Mutating a minibinder against a plant helical domain

A proline flanked by a glutamine and a glutamate marks the binding site on this target, a bifunctional inhibitor/plant lipid transfer protein/seed storage helical domain-containing protein from flowering plants (Mesangiospermae). Besides that loop, the site includes a lysine and a nonpolar patch of proline and leucines.

Target sequence: MVMKENKNLCNMNEDGLDACKPSVTQPEPTQPTTKCCEALTGADLQCLCSYKNSAELPLLGIDPTLAAALPKECNLTPPPNCSN

Starting 94-residue minibinder: NRARRAIEKIAKKIKALSKQGKHIFPAEVVFDLLEEGEIDLEDLENVSEDKLFKYGIESAKRNGLSKRELRRVLWAIKQVLLLVEHMKKERANN

Predicted starting complex, target first:
């Protein structure tokens, strides 16, 4: 089990993941920053969506519901079946 | 009681981070304490969810945590429960 993430994920580097972390963790998630939304623009959203049903996100401390909603918060078009 | 002491360490870490004005990510508190060897999931695996939350509330009272700080303790305990469940699953597969 990986305790801390320090590698690229779905075309998001560590800086992009860190920028988005406050928007995808409980409690009291914040609105995504410009830096987070810019990182998501370059990210593989289909790849991120594939983690929606994965047990790995909760183990990393990431709320899957918040993560799935994040592209919409950044005015990006989520991939099909990511709105569920 | 090793479980009670583990939860106390979580509460104290959250209080210390709060005093430093840092944003507190409950999962990261748990990961750091595990990495440092301050808590051990094996000490927590046979303790009911209700008892762990009770220990969290007791620790919060003892250490003067605000409502916001207590909420983070409770989310850290949720993270512990997820990690314990995962550990048990990995053992059952082998």
């Amino acid at each position: 089990m990986v305790m801390k993430e320090n590698k690229n994920l779905c075309n998001m580097n560590e800086d992009g993941l860190d920028a988005c972390k406050p928007s995808v963790t409980q409690p009291e998630p914040t609105q995504p920053t410009t830096k987070c939304c810019e990182a998501l623009t370059g990210a593989d959203l289909q790849c991120l969506c594939s983690y929606k049903n994965s047990a790995e996100l909760p183990l990393l401390g990431i709320d899957p519901t918040l993560a799935a909603a994040l592209p919409k918060e950044c005015n990006l078009t989520p991939p099909p079946n990511c709105s569920n | 009681n090793r479980a009670r002491r583990a939860i106390e360490k979580i509460a104290k870490k959250i209080k210390a981070l709060s005093k430093q004005g840092k944003h507190i990510f409950p999962a990261e508190v748990v990961f750091d304490l595990l990495e440092e060897g301050e808590i051990d999931l094996e000490d927590l695996e046979n303790v009911s969810e209700d008892k762990l939350f009770k220990y969290g509330i007791e620790s919060a009272k003892r250490n003067g945590l605000s409502k916001r700080e207590l909420r983070r303790v409770l989310w850290a305990i949720k993270q512990v429960l997820l990690l314990v469940e995962h550990m048990k699953k990995e053992r059952a597969n082998n």

All structures here were modeled, and their implications for binding are estimates that no experiment has tested.

At the start, the binder's fifth helix presented Arg68, Arg71, Arg72 and Trp75 to the target's Gln26–Pro27–Glu28 loop, then continued to target Pro58 and Leu59. Its second helix and the preceding loop met target Lys21, Pro22, Pro27 and Leu60. Every mutation below was in the binder, and each variant was built on and compared with the running best.

The first variant, R71N in the fifth helix, left predicted binding essentially unchanged. Arginine had lain against target Pro27 and formed a salt bridge with target Glu28, whereas the shorter, neutral asparagine only grazed the proline. Neighboring arginines may have made that bridge dispensable. The starting design remained the running best.

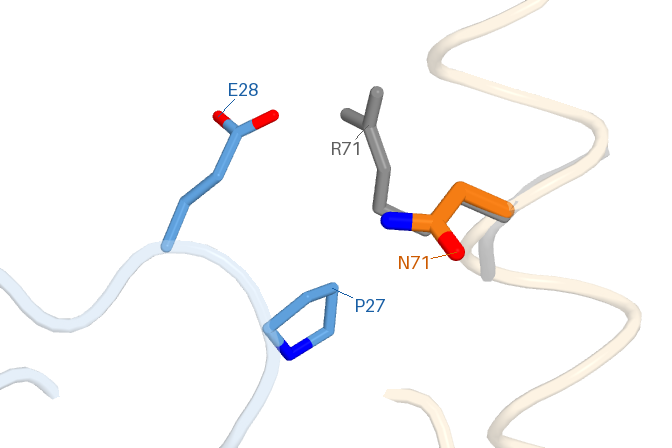
R71N beside target Pro27 and Glu28, with the old side chain in gray, the new one in orange and target residues in blue. These views use one predicted model apiece and draw its polar contacts as dashes; a bond that most other predictions lack is treated as absent in the text.

Combining A27Y in the second helix with R68L in the fifth reduced predicted binding. Ala27 had only brushed target Gly61, while Arg68 paired with target Glu28. The variant could not be placed reliably, so crowding by tyrosine and loss of charge were only possible explanations.

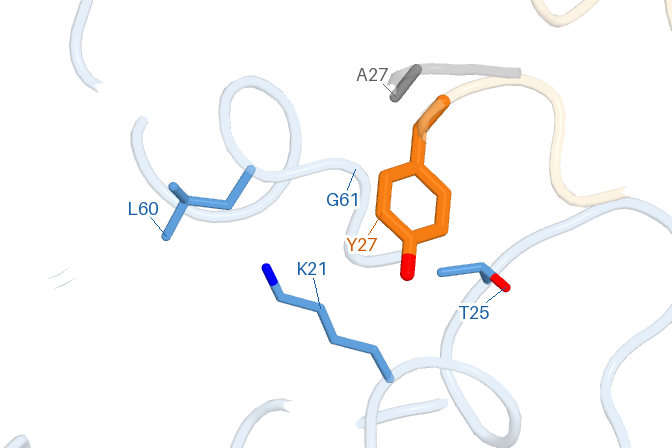
A27Y with target Lys21, Thr25, Leu60 and Gly61.

R72H was predicted to boost binding greatly, and it became the running best. Histidine kept the contact with target Pro27 and rested against target Glu28 in place of arginine's salt bridge. A compact ring may fit this loop better than a long, flexible chain, especially with Arg68 and Arg71 already supplying positive charge.

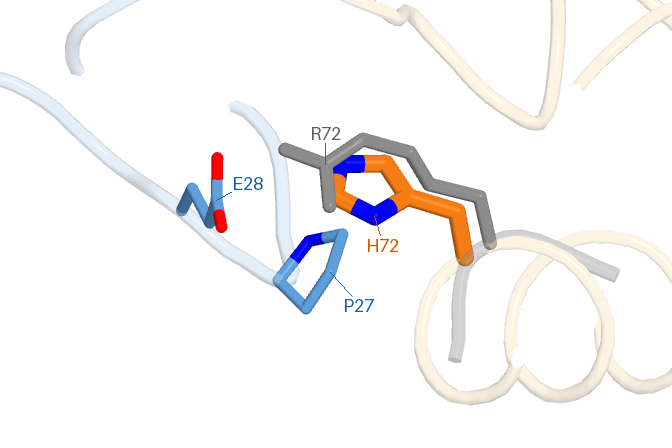
R72H beside target Pro27 and Glu28.

With A27V and W75F, predicted binding stayed about the same, and neither was kept. Valine sat more fully against target Leu60 and Gly61, and phenylalanine preserved tryptophan's contacts with target Gln26 and Pro27. Binder Phe31 lost its contact with Leu60, however, so gain and loss may have canceled.

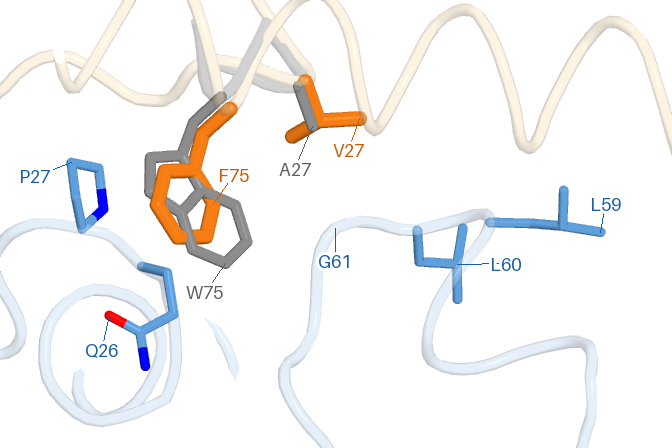
W75F and A27V with target Gln26, Pro27, Leu60 and Gly61.

W75Y together with Q79I sharply reduced predicted binding. Tyrosine retained target Gln26 but let go of Pro27. Binder Gln79 had hydrogen-bonded to the backbone of target Pro58 and Leu59, which isoleucine's hydrocarbon side chain cannot do, and only glancing contacts remained. Either loss could have mattered.

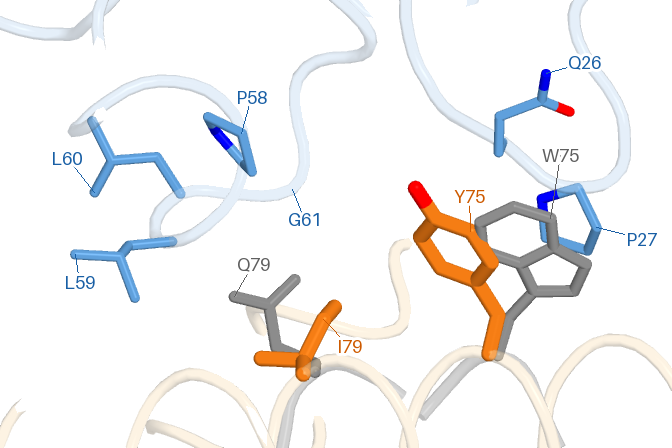
W75Y and Q79I with target Gln26, Pro27, Pro58 and Leu59.

Farther along the fifth helix, L82F was predicted to diminish binding. Both side chains lay against target Pro58, so the contacts did not explain the drop. The larger, flatter phenylalanine may have fitted less comfortably.

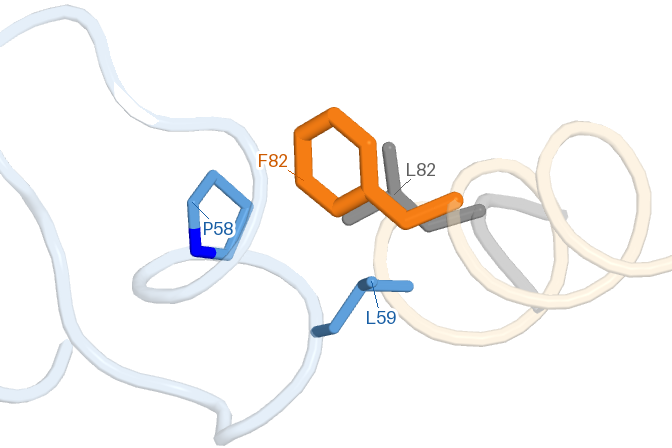
L82F beside target Pro58 and Leu59.

W75Q alone made little difference to predicted binding and was set aside. Glutamine met target Gln26 and Pro27 as tryptophan and phenylalanine had, suggesting that this position did not require an aromatic ring.

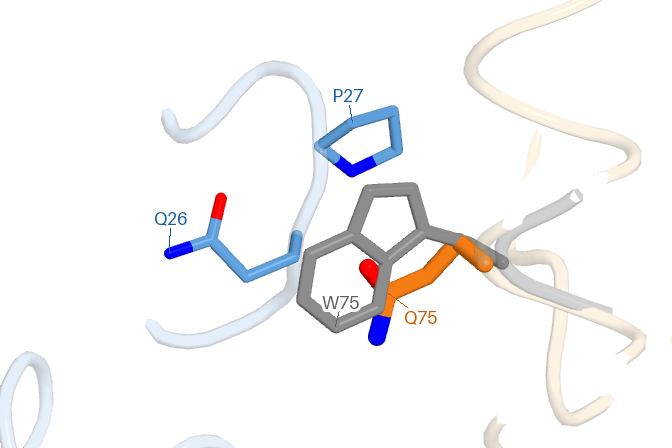
W75Q beside target Gln26 and Pro27.

Predicted binding was reduced by H23S, in the loop before the second helix. Histidine had leaned on target Pro22, but serine made no lasting contact, and binder Phe25 also lost touch with target Lys21. The ring may have helped position the surrounding binder loop.

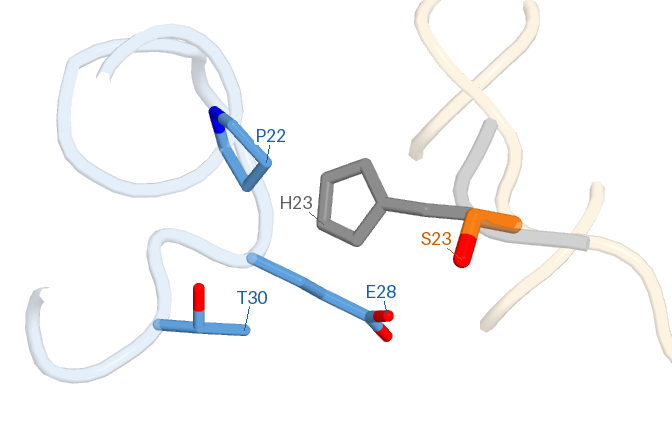
H23S with target Pro22, Glu28 and Thr30.

Pairing K54E with W75Q left predicted binding roughly level, and the running best stood. Position 54, in the fourth helix, had no consistent target contact with either charge, which probably explains why the reversal was tolerated. Gln75 again met target Gln26 and Pro27.

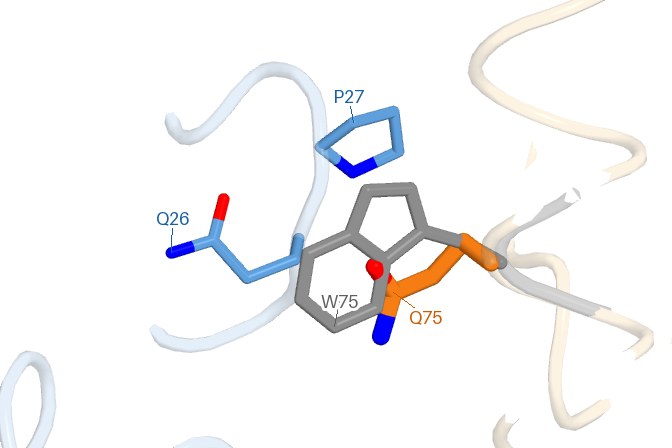
W75Q, from the variant with K54E, beside target Gln26 and Pro27.

E28D with W75Q improved predicted binding, and both joined R72H in the running best. In the second helix, binder Asp28 kept glutamate's salt bridge to target Lys21, while Gln75 kept the loop contacts. Because W75Q alone had been neutral, the gain pointed to E28D, at least alongside Gln75. The contacts showed no reason, though a shorter acid may give up less flexibility when it pairs with lysine.

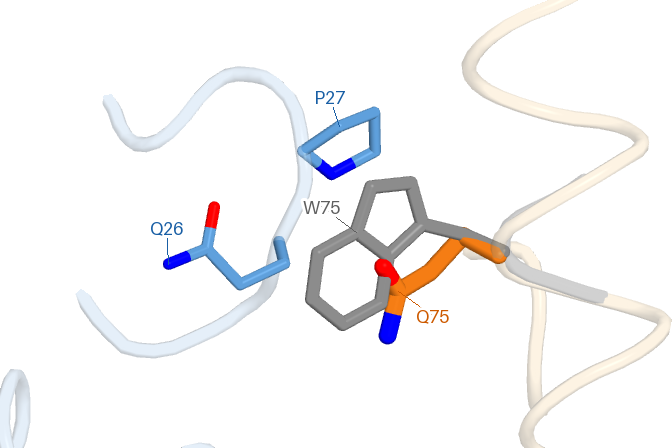
W75Q, from the variant with E28D, beside target Gln26 and Pro27.

The variant carrying R71K and H72V was predicted to diminish binding. Both new residues still touched target Pro27, but Arg71's salt bridge and His72's contact with target Glu28 were gone. Preserving a charge thus did not preserve its pairing. Since R71N had been tolerated, losing histidine was a plausible cause, although that earlier variant still had Arg72.

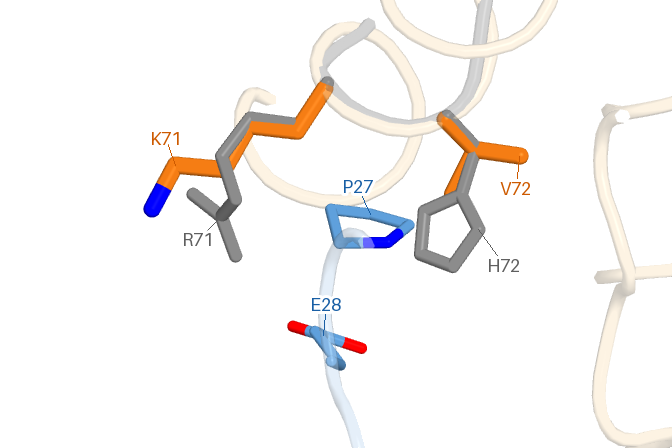
R71K and H72V beside target Pro27 and Glu28.

H23Y plus L83Y, the latter in the fifth helix, reduced predicted binding. Tyr23 reached beyond histidine's contact with target Pro22 to touch Thr25 and Thr30, and hydrogen-bonded to the target backbone at Pro22, Thr25 and Glu28. Tyr83 turned a faint contact with target Leu59 into close packing and a backbone hydrogen bond. Yet binder Pro26 and Phe31 came away from target Pro27 and Leu60, respectively. The bulky additions may have disturbed a fit worth more than their new bonds.

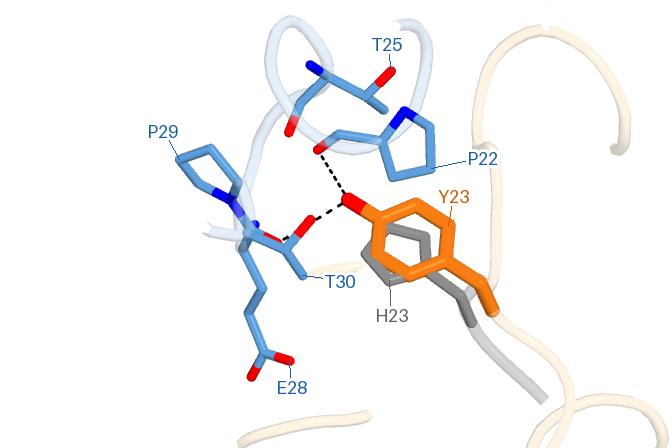
H23Y with target Pro22, Thr25, Glu28 and Thr30.

In the second helix, P26T and E35D together greatly reduced predicted binding. Pro26 had nestled against target Pro27, whereas threonine only skimmed the loop. Position 35 merely shifted a marginal contact from target Val2 to Met1. Losing proline's packing or rigidity seemed the likelier cause, but neither mutation was tried alone.

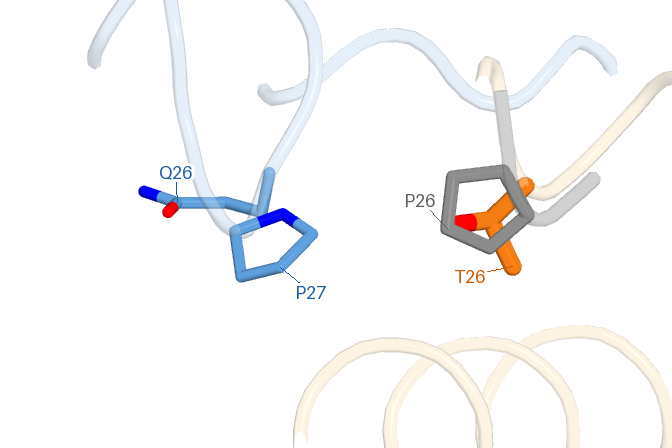
P26T beside target Gln26 and Pro27.

F25E with A27Q was predicted to diminish binding severely. Binder Phe25 had covered target Lys21, Pro22 and Thr25, and Ala27 lay at the edge of target Leu60 and Gly61. No dependable arrangement of the complex emerged. A charged side chain may have been a poor substitute for the ring, or glutamine too long for alanine's place.

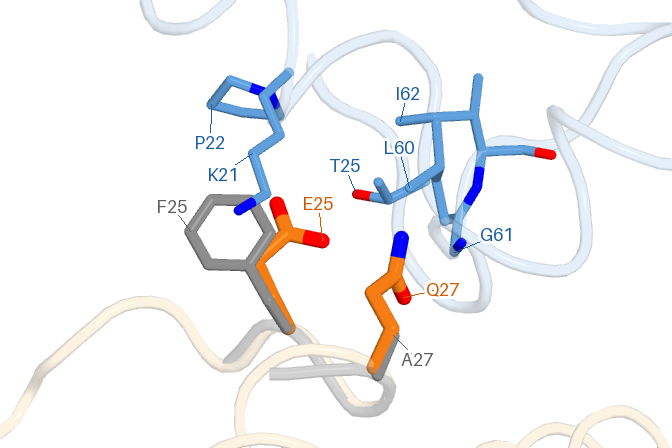
F25E and A27Q overlaid on the earlier design's pose, with target Lys21, Pro22, Thr25, Leu60 and Gly61.

For D28N with H72F, predicted binding was strongly reduced. Asparagine removed the charge that had paired with target Lys21, and phenylalanine replaced the polar ring beside target Pro27 and Glu28 with a nonpolar one. Either might have hurt, but the binder's placement was too uncertain to reveal new contacts.

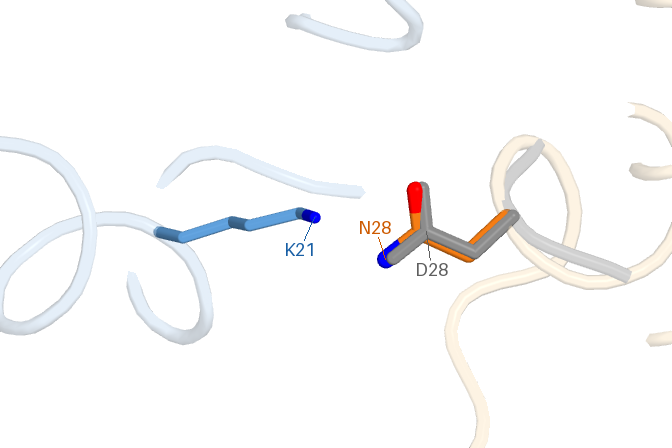
D28N overlaid on the earlier design's pose, beside target Lys21.

R68Q reduced predicted binding. Arginine had both lain against target Glu28 and formed a salt bridge with it, while glutamine offered only a hydrogen bond. Binder His23 also lost target Pro22. This single mutation suggested that arginine's charge or reach was valuable at position 68.

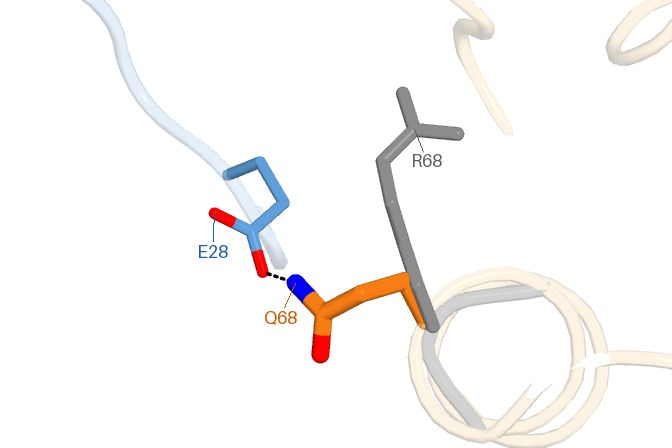
R68Q beside target Glu28.

The best design overall carried E28D, R72H and W75Q. Its interface was modeled with confidence, and its predicted binding was greatly improved over the start.

Final sequence: NRARRAIEKIAKKIKALSKQGKHIFPADVVFDLLEEGEIDLEDLENVSEDKLFKYGIESAKRNGLSKRELRHVLQAIKQVLLLVEHMKKERANN

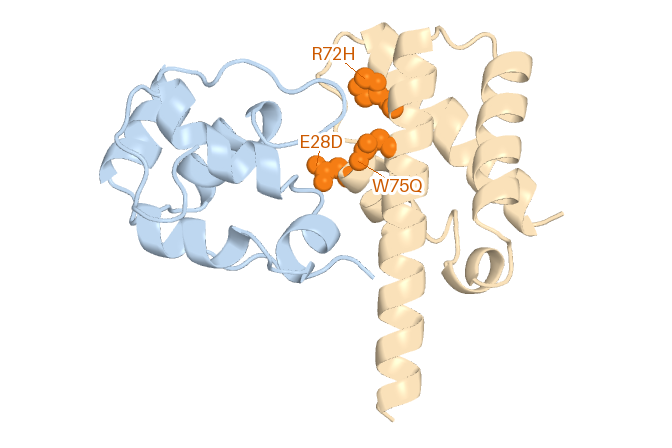
The final complex, with the target in pale blue, the binder in pale orange and the side chains changed by E28D, R72H and W75Q as orange spheres.

Around target Pro27 and Glu28, the predictions favored a compact histidine at binder position 72, the clearest single gain, supported by a positively charged Arg68. Arg71 also bridged to Glu28, though it was replaceable in the starting design. Position 75 tolerated aromatic or polar side chains in variants where it touched both target Gln26 and Pro27. Near target Lys21 and Pro22, the favored arrangement was a short acid at binder position 28 and the rings of His23 and Phe25, with binder Pro26 against target Pro27.

Along target Pro58 to Leu60, the predictions favored keeping the binder's Gln79 for backbone hydrogen bonding and leucine rather than phenylalanine at 82, with His86 and Phe31 covering the target's leucines. They disfavored variants that neutralized position 28 or 68, removed the rings at 23, 25, 26 or 72, put long side chains at 27, or gained bulky contacts at the expense of existing packing, although several of these cautions rest on paired mutations.